# Fitting an antibody to an acidic beta-barrel surface

How does an antibody grip a surface where acidic side chains lie beside hydrophobic groups and exposed backbone? Burying a carboxylate costs it favorable contact with water, while covering a nonpolar patch calls for a close fit. This site, on an outer membrane protein beta-barrel domain-containing protein from Vibrionaceae, poses both problems. All structures and binding effects described here are computed, not measured.

Target: MERNILLRSVLSGAILAASATASAEGGTTHQWSAGMAFDQDLSAVVELDDKYRLTLGNDGAAFDYVFARGKFDADVPFTWYVGAGAWSEWDHDEFGARVPLGVNWNFHKNWDMYGQVHPELDLHGGAELQIGGALGVKYTF

Starting antibody Fv: VH: EVQLVESGGGLVQPGGSLRLSCAASGFSFKRRNMNWVRQAPGKGLEWVSWINNFGIETYYADSVKGRFTISRDNAKNSLSLQMNSLRDEDTAVYYCARQVVRDGAPALNVWGQGTTVTVSS VL: DIQMTQSPSSVSASVGDRVTITCRASQGISKALAWYQQKPGKAPKFLIYAASSLQSGVPSRFSGSGSGTDFTLTISSLQPEDFATYYCLQTYSFPYTFGGGTKVEIK

Predicted complex (target, then binder):
């Protein structure tokens, strides 16, 4: 029963996100994505409306809000995105904020890859600027 | 508990090479910038090299630049110092040290026990 | 490069004495200065960060002050375990540089 806490946490996170947006009155439709990433080490990813991303991994968890997306000026098959988020590790009392700067590739119908770098603010014992990265794949329902 | 454990020291002839390792445990290694510091027998502390948490940016003291290479493996929680073209004046105890930023100022807050490098003919 | 001039190079003192150690930077380093204690055969121990902030677990008899170029470490009442060599470190810019050290020894 406790052995499925990660799966239940992912499902609960998706349900909570859907519930929060659904309680804003009916008439909204939501697009869900799920996948895997290297972010908090090996991680599971759930994303709502290409905007709210929850990442749960071996090292910790992260939640990101993607507030901007766009195409590059050059003719390339990628889109960029920028977000803001929070992260926390399960061990070591590390936590903070981050700014995802990423690239998305829709390589097949309903399938996307993403690669990102993110400046991070580590708040363990005082503010410290750090840099991290992630690479993931997701499927949209 | 936070620990840093250096290894790979030994006796080497001038012009030789040696690779030091530092094993980290008890903290999130991938999030910390790391340093090497050395101390010659009977002398003060000398900063040697620095590497950022991502492993891309590095800096070196002028006395070792071009001869030493700092690197890290975040999957193995390991810091390394490759030392080439060793000289008598490189004889020292070598410490690895974890960097933190507190109140906007970097500091070396955790140190290993050191590993001894002796360069002698 | 920023040179750190530490003085005195040694001081003889008795238990209970007030000991003052200074570091002077060759240019302004704001508060980017740390103090370390080292006993023979041991790794340095972290004492003070950001010129004046005391690391957790360090006795309150240790204090630091200064900003810019002139910095001071003070031990208000020297204890037997405080006989050691003390170093300052600037982390304002690369290369990071240590002071030459101050050996505090029994009078």
């Amino acid at each position: 029963m406790e052995r499925n806490i990660l799966l239940r946490s992912v499902l609960s996170g998706a349900i909570l996100a859907a519930s929060a947006t659904a309680s804003a009155e009916g008439g909204t439709t939501h697009q869900w994505s799920a996948g895997m990433a290297f972010d908090q080490d090996l991680s599971a990813v759930v994303e709502l409306d290409d905007k709210y991303r929850l990442t749960l991994g071996n090292d910790g968890a992260a939640f990101d809000y993607v507030f901007a997306r766009g195409k590059f000026d050059a003719d390339v098959p990628f889109t960029w995105y920028v977000g803001a988020g929070a992260w926390s590790e399960w061990d070591h009392d590390e936590f903070g904020a981050r700014v995802p700067l990423g690239v998305n590739w829709n390589f097949h119908k309903n399938w996307d890859m993403y690669g990102q770098v993110h400046p991070e603010l580590d708040l363990h014992g005082g503010a410290e600027l750090q840099i991290g990265g992630a690479l993931g794949v997701k499927y949209t329902f | 508990e936070v620990q840093l454990v250096e290894s790979g020291g030994g006796l080497v002839q001038p012009g030789g090479s040696l690779r030091l390792s530092c094993a980290a445990s008890g903290f999130s290694f991938k999030r910390r910038n790391m340093n090497w510091v050395r101390q010659a027998p009977g002398k003060g502390l000398e900063w040697v090299s620095w590497i950022n948490n991502f492993g891309i940016e590095t800096y070196y003291a002028d006395s070792v630049k071009g001869r030493f290479t700092i690197s890290r493996d975040n999957a193995k929680n390991s810091l390394s110092l490759q030392m080439n073209s060793l000289r008598d004046e490189d004889t020292a105890v070598y410490y690895c040290a974890r960097q933190v930023v507190r109140d906007g100022a970097p500091a070396l807050n955790v140190w290993g026990q050191g590993t001894t490098v002796t360069v002698s003919s | 490069d920023i040179q750190m001039t530490q003085s005195p190079s040694s001081v003889s003192a008795s238990v209970g004495d007030r000991v003052t150690i200074t570091c002077r930077a060759s240019q302004g380093i704001s508060k980017a200065l740390a103090w370390y204690q080292q006993k023979p055969g041991k790794a340095p121990k972290f004492l003070i960060y950001a010129a004046s902030s005391l690391q957790s677990g360090v006795p309150s008899r240790f204090s630091g002050s200064g900003s810019g170029t002139d910095f001071t470490l003070t031990i208000s009442s020297l204890q037997p375990e405080d006989f050691a060599t003390y170093y300052c470190l600037q982390t304002y810019s690369f290369p990071y540089t240590f002071g030459g050290g101050t050996k505090v020894e029994i009078k």

Numbering is sequential along each chain. Each trial modifies the baseline, the best design so far.

## Trial 1: Heavy Lys30 to Phe, heavy Arg32 to Thr

What happens when two CDR-H1 cations become neutral?

Result: Predicted affinity decreases. In the baseline, heavy Lys30 forms a salt bridge with target Asp59, and heavy Arg32 with target Glu94, Asp122 and Glu128. Lost charge pairing is a plausible cause, though the variant cannot be placed reliably.

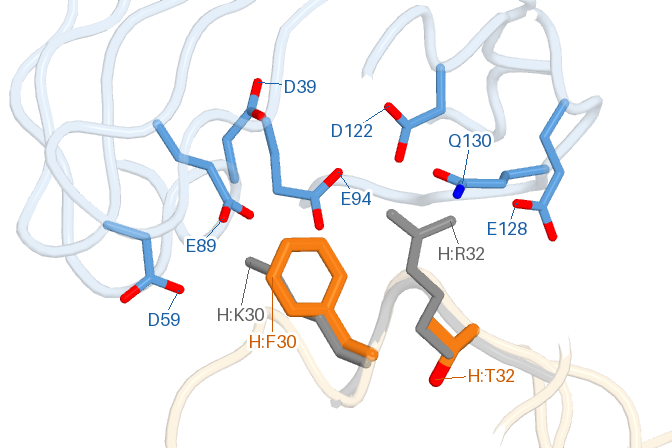
Heavy Lys30 to Phe and Arg32 to Thr are overlaid on the baseline pose, old side chains gray and new orange, with target residues including Asp59, Glu94, Asp122 and Glu128 blue. Here and below, any dashes link polar atoms that lie close in one sampled model; some don't hold up in repeat predictions, and the text doesn't count them.

## Trial 2: Heavy Lys30 to Tyr, heavy Val101 to Gln

How do a phenol in CDR-H1 and an amide in CDR-H3 fare?

Result: The pair is inferior by the score. Tyrosine lacks the charge that heavy Lys30 offers target Asp59, and glutamine may disturb the packing of heavy Val101 against target Glu128. The new pose is uncertain, and either could be responsible.

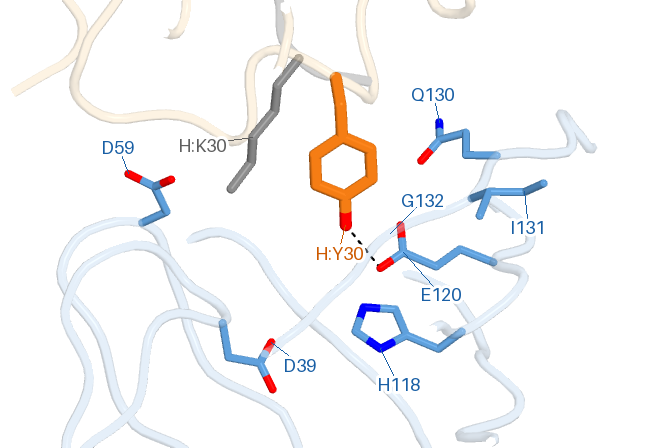
Heavy Lys30 to Tyr appears with target Asp39, Asp59 and Glu120.

## Trial 3: Heavy Gln99 to Glu, heavy Val101 to Ile

What if CDR-H3 takes an acid and a larger branched side chain?

Result: Predicted affinity increases greatly, and both substitutions enter the baseline. Heavy Gln99 only grazes target Glu128, whereas its replacement forms a salt bridge with target Arg3. Heavy Ile101 lies against target Leu129 and hydrogen-bonds to it, backbone to backbone, while heavy Val100 takes over packing against target Glu128. Charge pairing and strand-like bonding may both contribute, apparently outweighing some lost CDR-H1 packing.

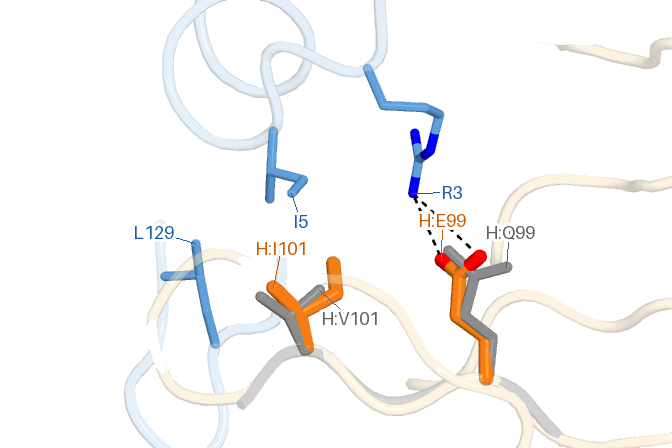
Heavy Gln99 to Glu and Val101 to Ile appear with target Arg3, Ile5 and Leu129, the old binder overlaid on the new pose.

## Trial 4: Heavy Gly26 to Asn, heavy Arg102 to Asn

What does asparagine do in CDR-H1 and CDR-H3 together?

Result: This variant is far inferior by the score. In the baseline, heavy Gly26 brushes target His92, while heavy Arg102 hydrogen-bonds to the target Gly125 backbone and rests against target Glu128. Asparagine has neither glycine's flexibility nor arginine's reach and charge, but without a dependable pose these explanations remain tentative.

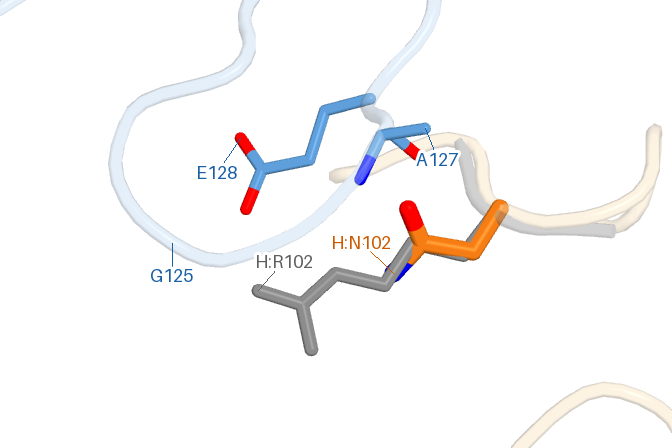
Heavy Arg102 to Asn is superimposed on the baseline pose beside target Gly125, Ala127 and Glu128.

## Trial 5: Heavy Arg31 to Gln, heavy Pro106 to Asn

And if amides replace a CDR-H1 arginine and a CDR-H3 proline?

Result: Predicted affinity decreases sharply. Heavy Arg31 lies against target Trp87 and Gln130 and pairs with target Glu89 and Glu120; heavy Pro106 scarcely reaches target Arg3. Losing those salt bridges is a likely cost, although removing proline could also loosen the loop. No trustworthy pose emerges.

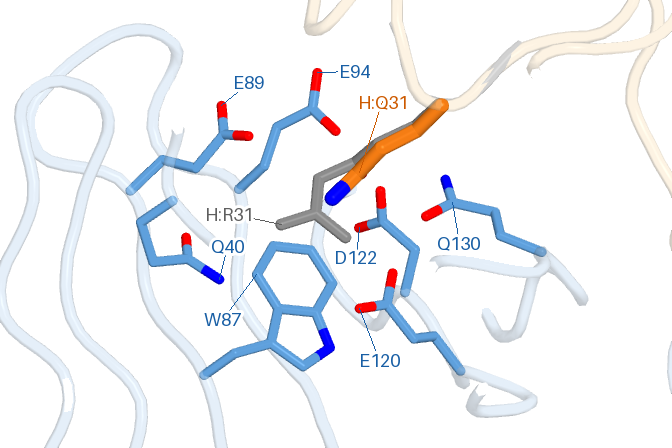
Heavy Arg31 to Gln is overlaid on the baseline pose among target Trp87, Glu89, Glu120 and Gln130.

## Trial 6: Heavy Arg102 to Met, light Thr91 to Pro

What follows from methionine in CDR-H3 and proline in CDR-L3?

Result: By the score, the design is inferior. Heavy Met102 preserves packing against target Glu128 but loses the hydrogen bond to target Gly125. Light Pro91 gives up threonine's faint contact with target Arg3. The missing arginine head group or proline's backbone constraint may explain the decrease, despite a new hydrogen bond from heavy Arg31 to target Gln40.

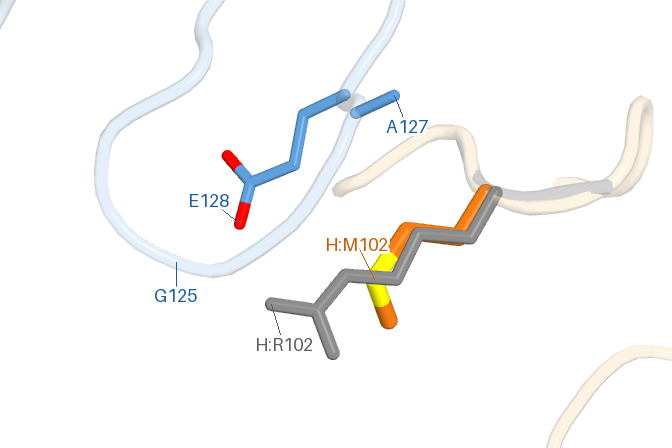
Heavy Arg102 to Met is shown with target Gly125, Ala127 and Glu128.

## Trial 7: Light Ala32 to Gly

What does removing a methyl group from CDR-L1 do?

Result: Predicted affinity is essentially unchanged, and the baseline keeps alanine. Neither residue makes lasting contact with the target, which fits the neutral outcome.

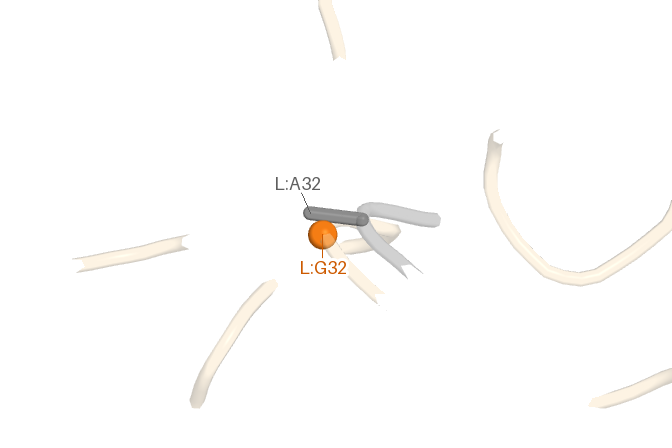
Light Ala32 to Gly is shown with no target residue near enough to draw.

## Trial 8: Heavy Asn33 to Trp, heavy Pro106 to Glu

How about an indole in CDR-H1 and another acid in CDR-H3?

Result: The combination is inferior by the score. Both original residues skim target Arg3, and neither replacement engages the target steadily, so the added acid finds no partner there. Heavy Arg32 gains a hydrogen bond to target Gln130 but loses its salt bridge to target Glu94, suggesting an indirect cost.

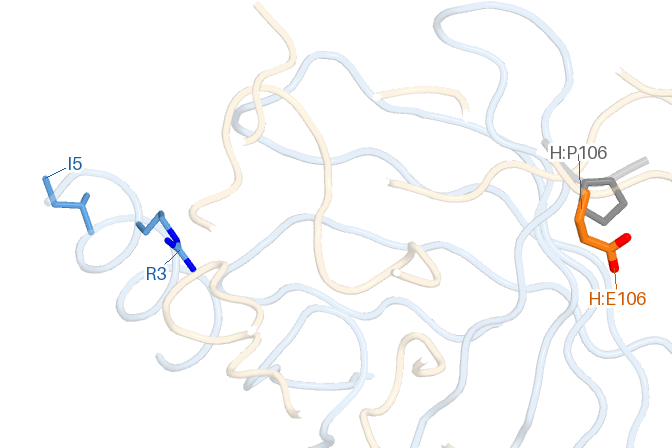
Heavy Pro106 to Glu appears with target Arg3 and Ile5.

## Trial 9: Heavy Phe54 to Ile, light Phe94 to Leu

What if aromatic rings in CDR-H2 and CDR-L3 become aliphatic side chains?

Result: A large decrease in predicted affinity follows. Heavy Phe54 covers target Ile131, Gly132 and Gly133, and light Phe94 rests against target Arg3. Flat rings often suit glycine-rich strands and arginine, so shape may matter beyond hydrophobicity. The variant's placement is unreliable, and the two effects cannot be separated.

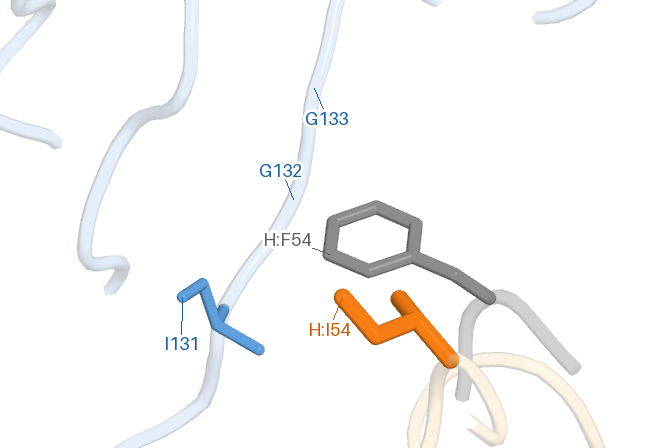
Heavy Phe54 to Ile is drawn with target Ile131, Gly132 and Gly133.

## Trial 10: Heavy Arg32 to Gly, heavy Arg102 to Gly

How does the design respond to glycines in CDR-H1 and CDR-H3?

Result: It is far inferior by the score. Glycine has no side chain to replace heavy Arg32 among target Glu94, Asp122 and Glu128, or heavy Arg102 beside target Gly125. The pose is unresolved, but lost contacts and looser loops are both plausible costs.

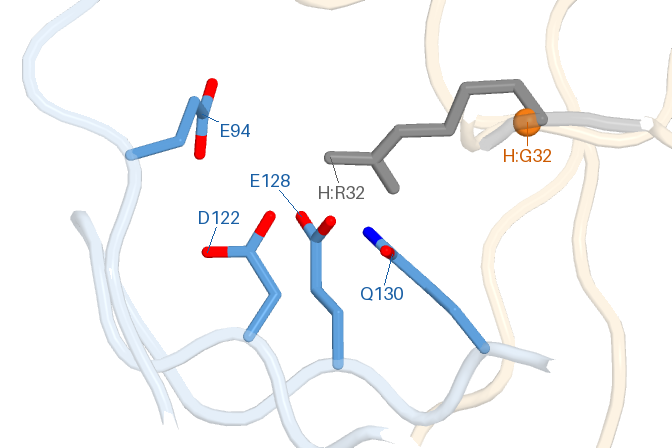
Heavy Arg32 to Gly appears with target Glu94, Asp122, Glu128 and Gln130.

## Trial 11: Heavy Gly104 to Leu, light Ala32 to Gly

What happens when the CDR-L1 glycine returns alongside a CDR-H3 leucine?

Result: The pair is superior by the score and joins the baseline. Heavy Gly104 has no stable target contact, whereas leucine just reaches target Leu129. Heavy Arg31 also regains packing against target Glu89. Light Gly32 still makes no steady contact and is neutral alone, so leucine probably drives the gain, perhaps by restricting the loop.

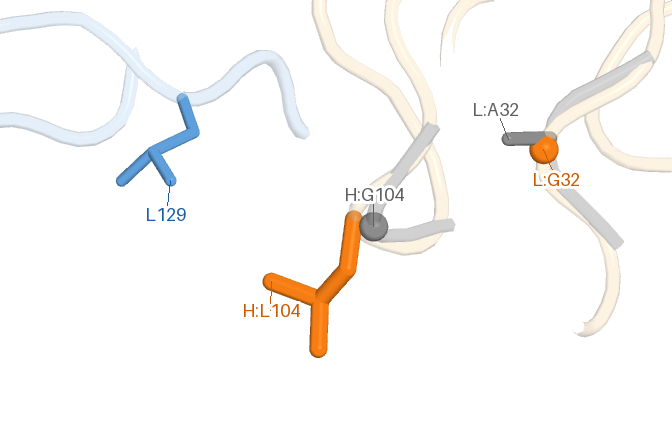
Heavy Gly104 to Leu and light Ala32 to Gly are shown with target Leu129.

## Trial 12: Heavy Ser28 to Lys, heavy Asn53 to Val

What comes of another cation in CDR-H1 and a nonpolar residue in CDR-H2?

Result: Predicted affinity decreases steeply. Heavy Ser28 hydrogen-bonds to target Glu89 and, through its backbone, target Glu94. Lysine instead contacts target Gln40 and Asp59 and forms a salt bridge with target Glu89, while heavy Arg31 loses its hold on target Glu89 and Trp87. The cations may be competing. Heavy Val53 also trades asparagine's hydrogen bond to the target Ile131 backbone for packing, another possible cost.

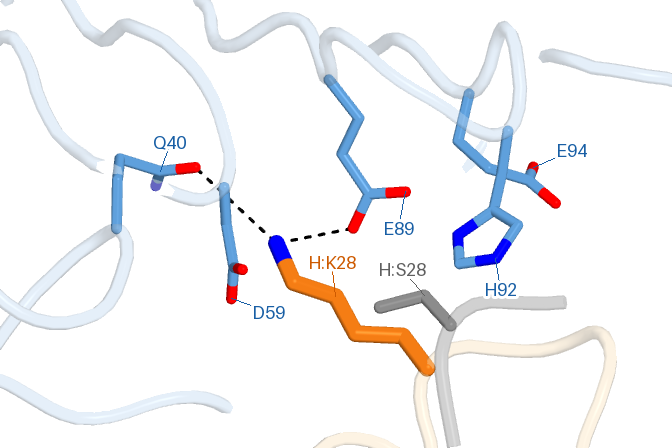
Heavy Ser28 to Lys appears with target Gln40, Asp59, Glu89 and Glu94.

## Trial 13: Heavy Arg32 to Lys, heavy Ile101 to Glu

What if CDR-H1 swaps cations while CDR-H3 takes an acid?

Result: This design is inferior by the score. The pose shifts, and heavy Lys32 pairs with target Glu128 and hydrogen-bonds to target Gln130, but misses target Glu94 and Asp122. Arginine's broad guanidinium probably spans that cluster better. Heavy Glu101 retains the backbone bond and packing with target Leu129, though its charge may suit this acidic neighborhood poorly.

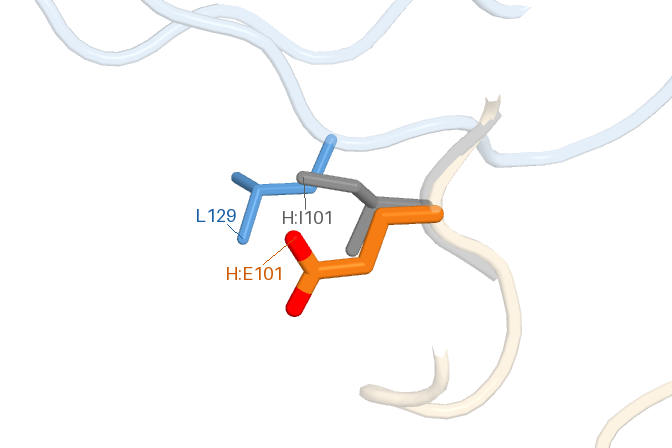
Heavy Ile101 to Glu is drawn beside target Leu129.

## Trial 14: Heavy Asn109 to Ala

What does trimming an amide near the end of CDR-H3 do?

Result: Predicted affinity increases, and alanine enters the baseline. Neither residue contacts the target steadily, and heavy Arg102 even loses its hydrogen bond to target Gly125. The contacts do not explain this gain.

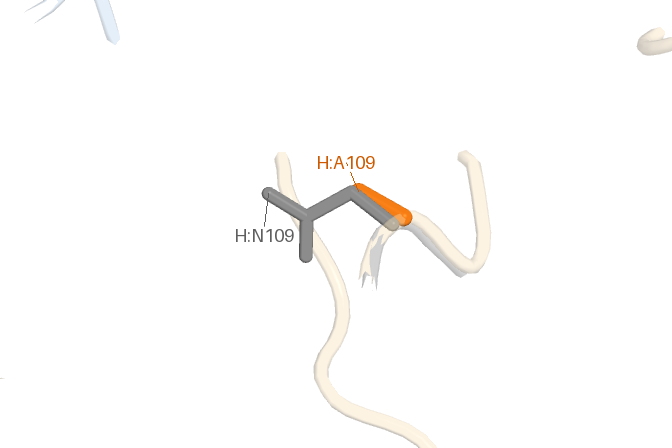
Heavy Asn109 to Ala is shown with no target residue within drawing range.

## Trial 15: Heavy Ser28 to Gly, heavy Arg32 to Ala

How do two smaller residues fare in CDR-H1?

Result: By the score, they are far inferior. Heavy Gly28 merely brushes target His92 and Glu94, losing serine's hydrogen bonds, and heavy Ala32 leaves the acidic cluster unengaged. Heavy Arg31 also loses its hydrogen bond to target Gln130. A new salt bridge from heavy Arg98 to target Glu128 apparently cannot compensate.

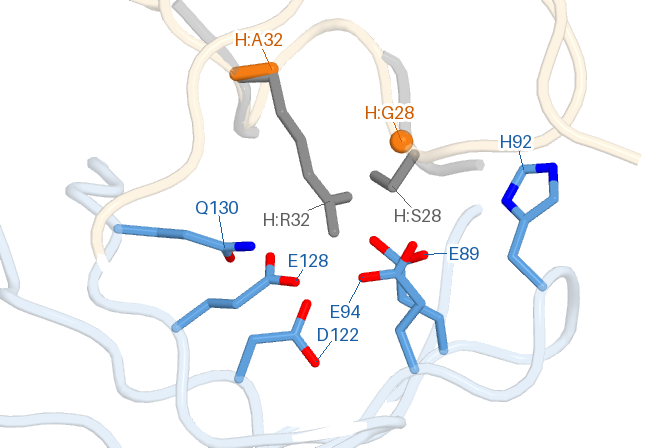
Heavy Ser28 to Gly and Arg32 to Ala appear with target Glu89, His92, Glu94, Asp122 and Glu128.

## What this target asks of a binder

The best design comes from trial 14 and is far superior to the start by the score, with a confidently predicted interface. It carries heavy Gln99 to Glu, Val101 to Ile, Gly104 to Leu and Asn109 to Ala, plus light Ala32 to Gly.

Final design: VH: EVQLVESGGGLVQPGGSLRLSCAASGFSFKRRNMNWVRQAPGKGLEWVSWINNFGIETYYADSVKGRFTISRDNAKNSLSLQMNSLRDEDTAVYYCAREVIRDLAPALAVWGQGTTVTVSS VL: DIQMTQSPSSVSASVGDRVTITCRASQGISKGLAWYQQKPGKAPKFLIYAASSLQSGVPSRFSGSGSGTDFTLTISSLQPEDFATYYCLQTYSFPYTFGGGTKVEIK

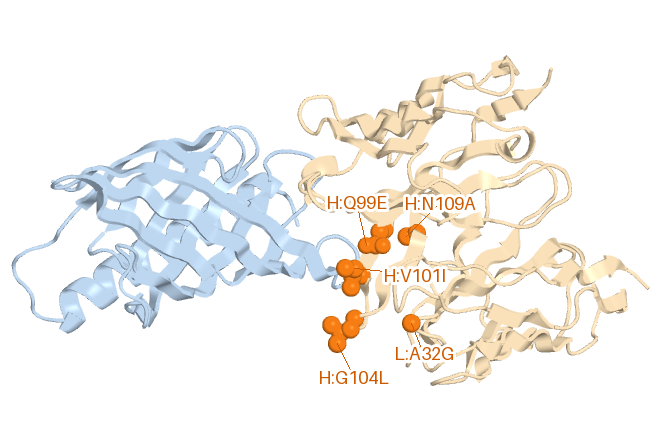
The final complex shows the target in pale blue and the binder in pale orange, with substituted side chains as orange spheres.

The predictions favor well-placed cations: heavy Lys30 at target Asp59, heavy Arg31 at target Glu89 and Glu120, heavy Arg32 across target Glu94, Asp122 and Glu128, and heavy Arg102 at target Glu128. Around them, they favor small hydrogen-bonding residues at heavy Ser28 and Asn53, an aromatic heavy Phe54 over the target's glycines, and hydrophobic heavy Ile101 against target Leu129, accompanied by acidic heavy Glu99. Heavy Leu104 and Ala109 are preferred despite little or no direct contact.

Because most substitutions come in pairs, individual preferences remain inferences. On that footing, the predictions argue against shortening or neutralizing the interface arginines, crowding them with another cation, replacing the contacting rings with aliphatic groups, or adding acids that lack a positive partner.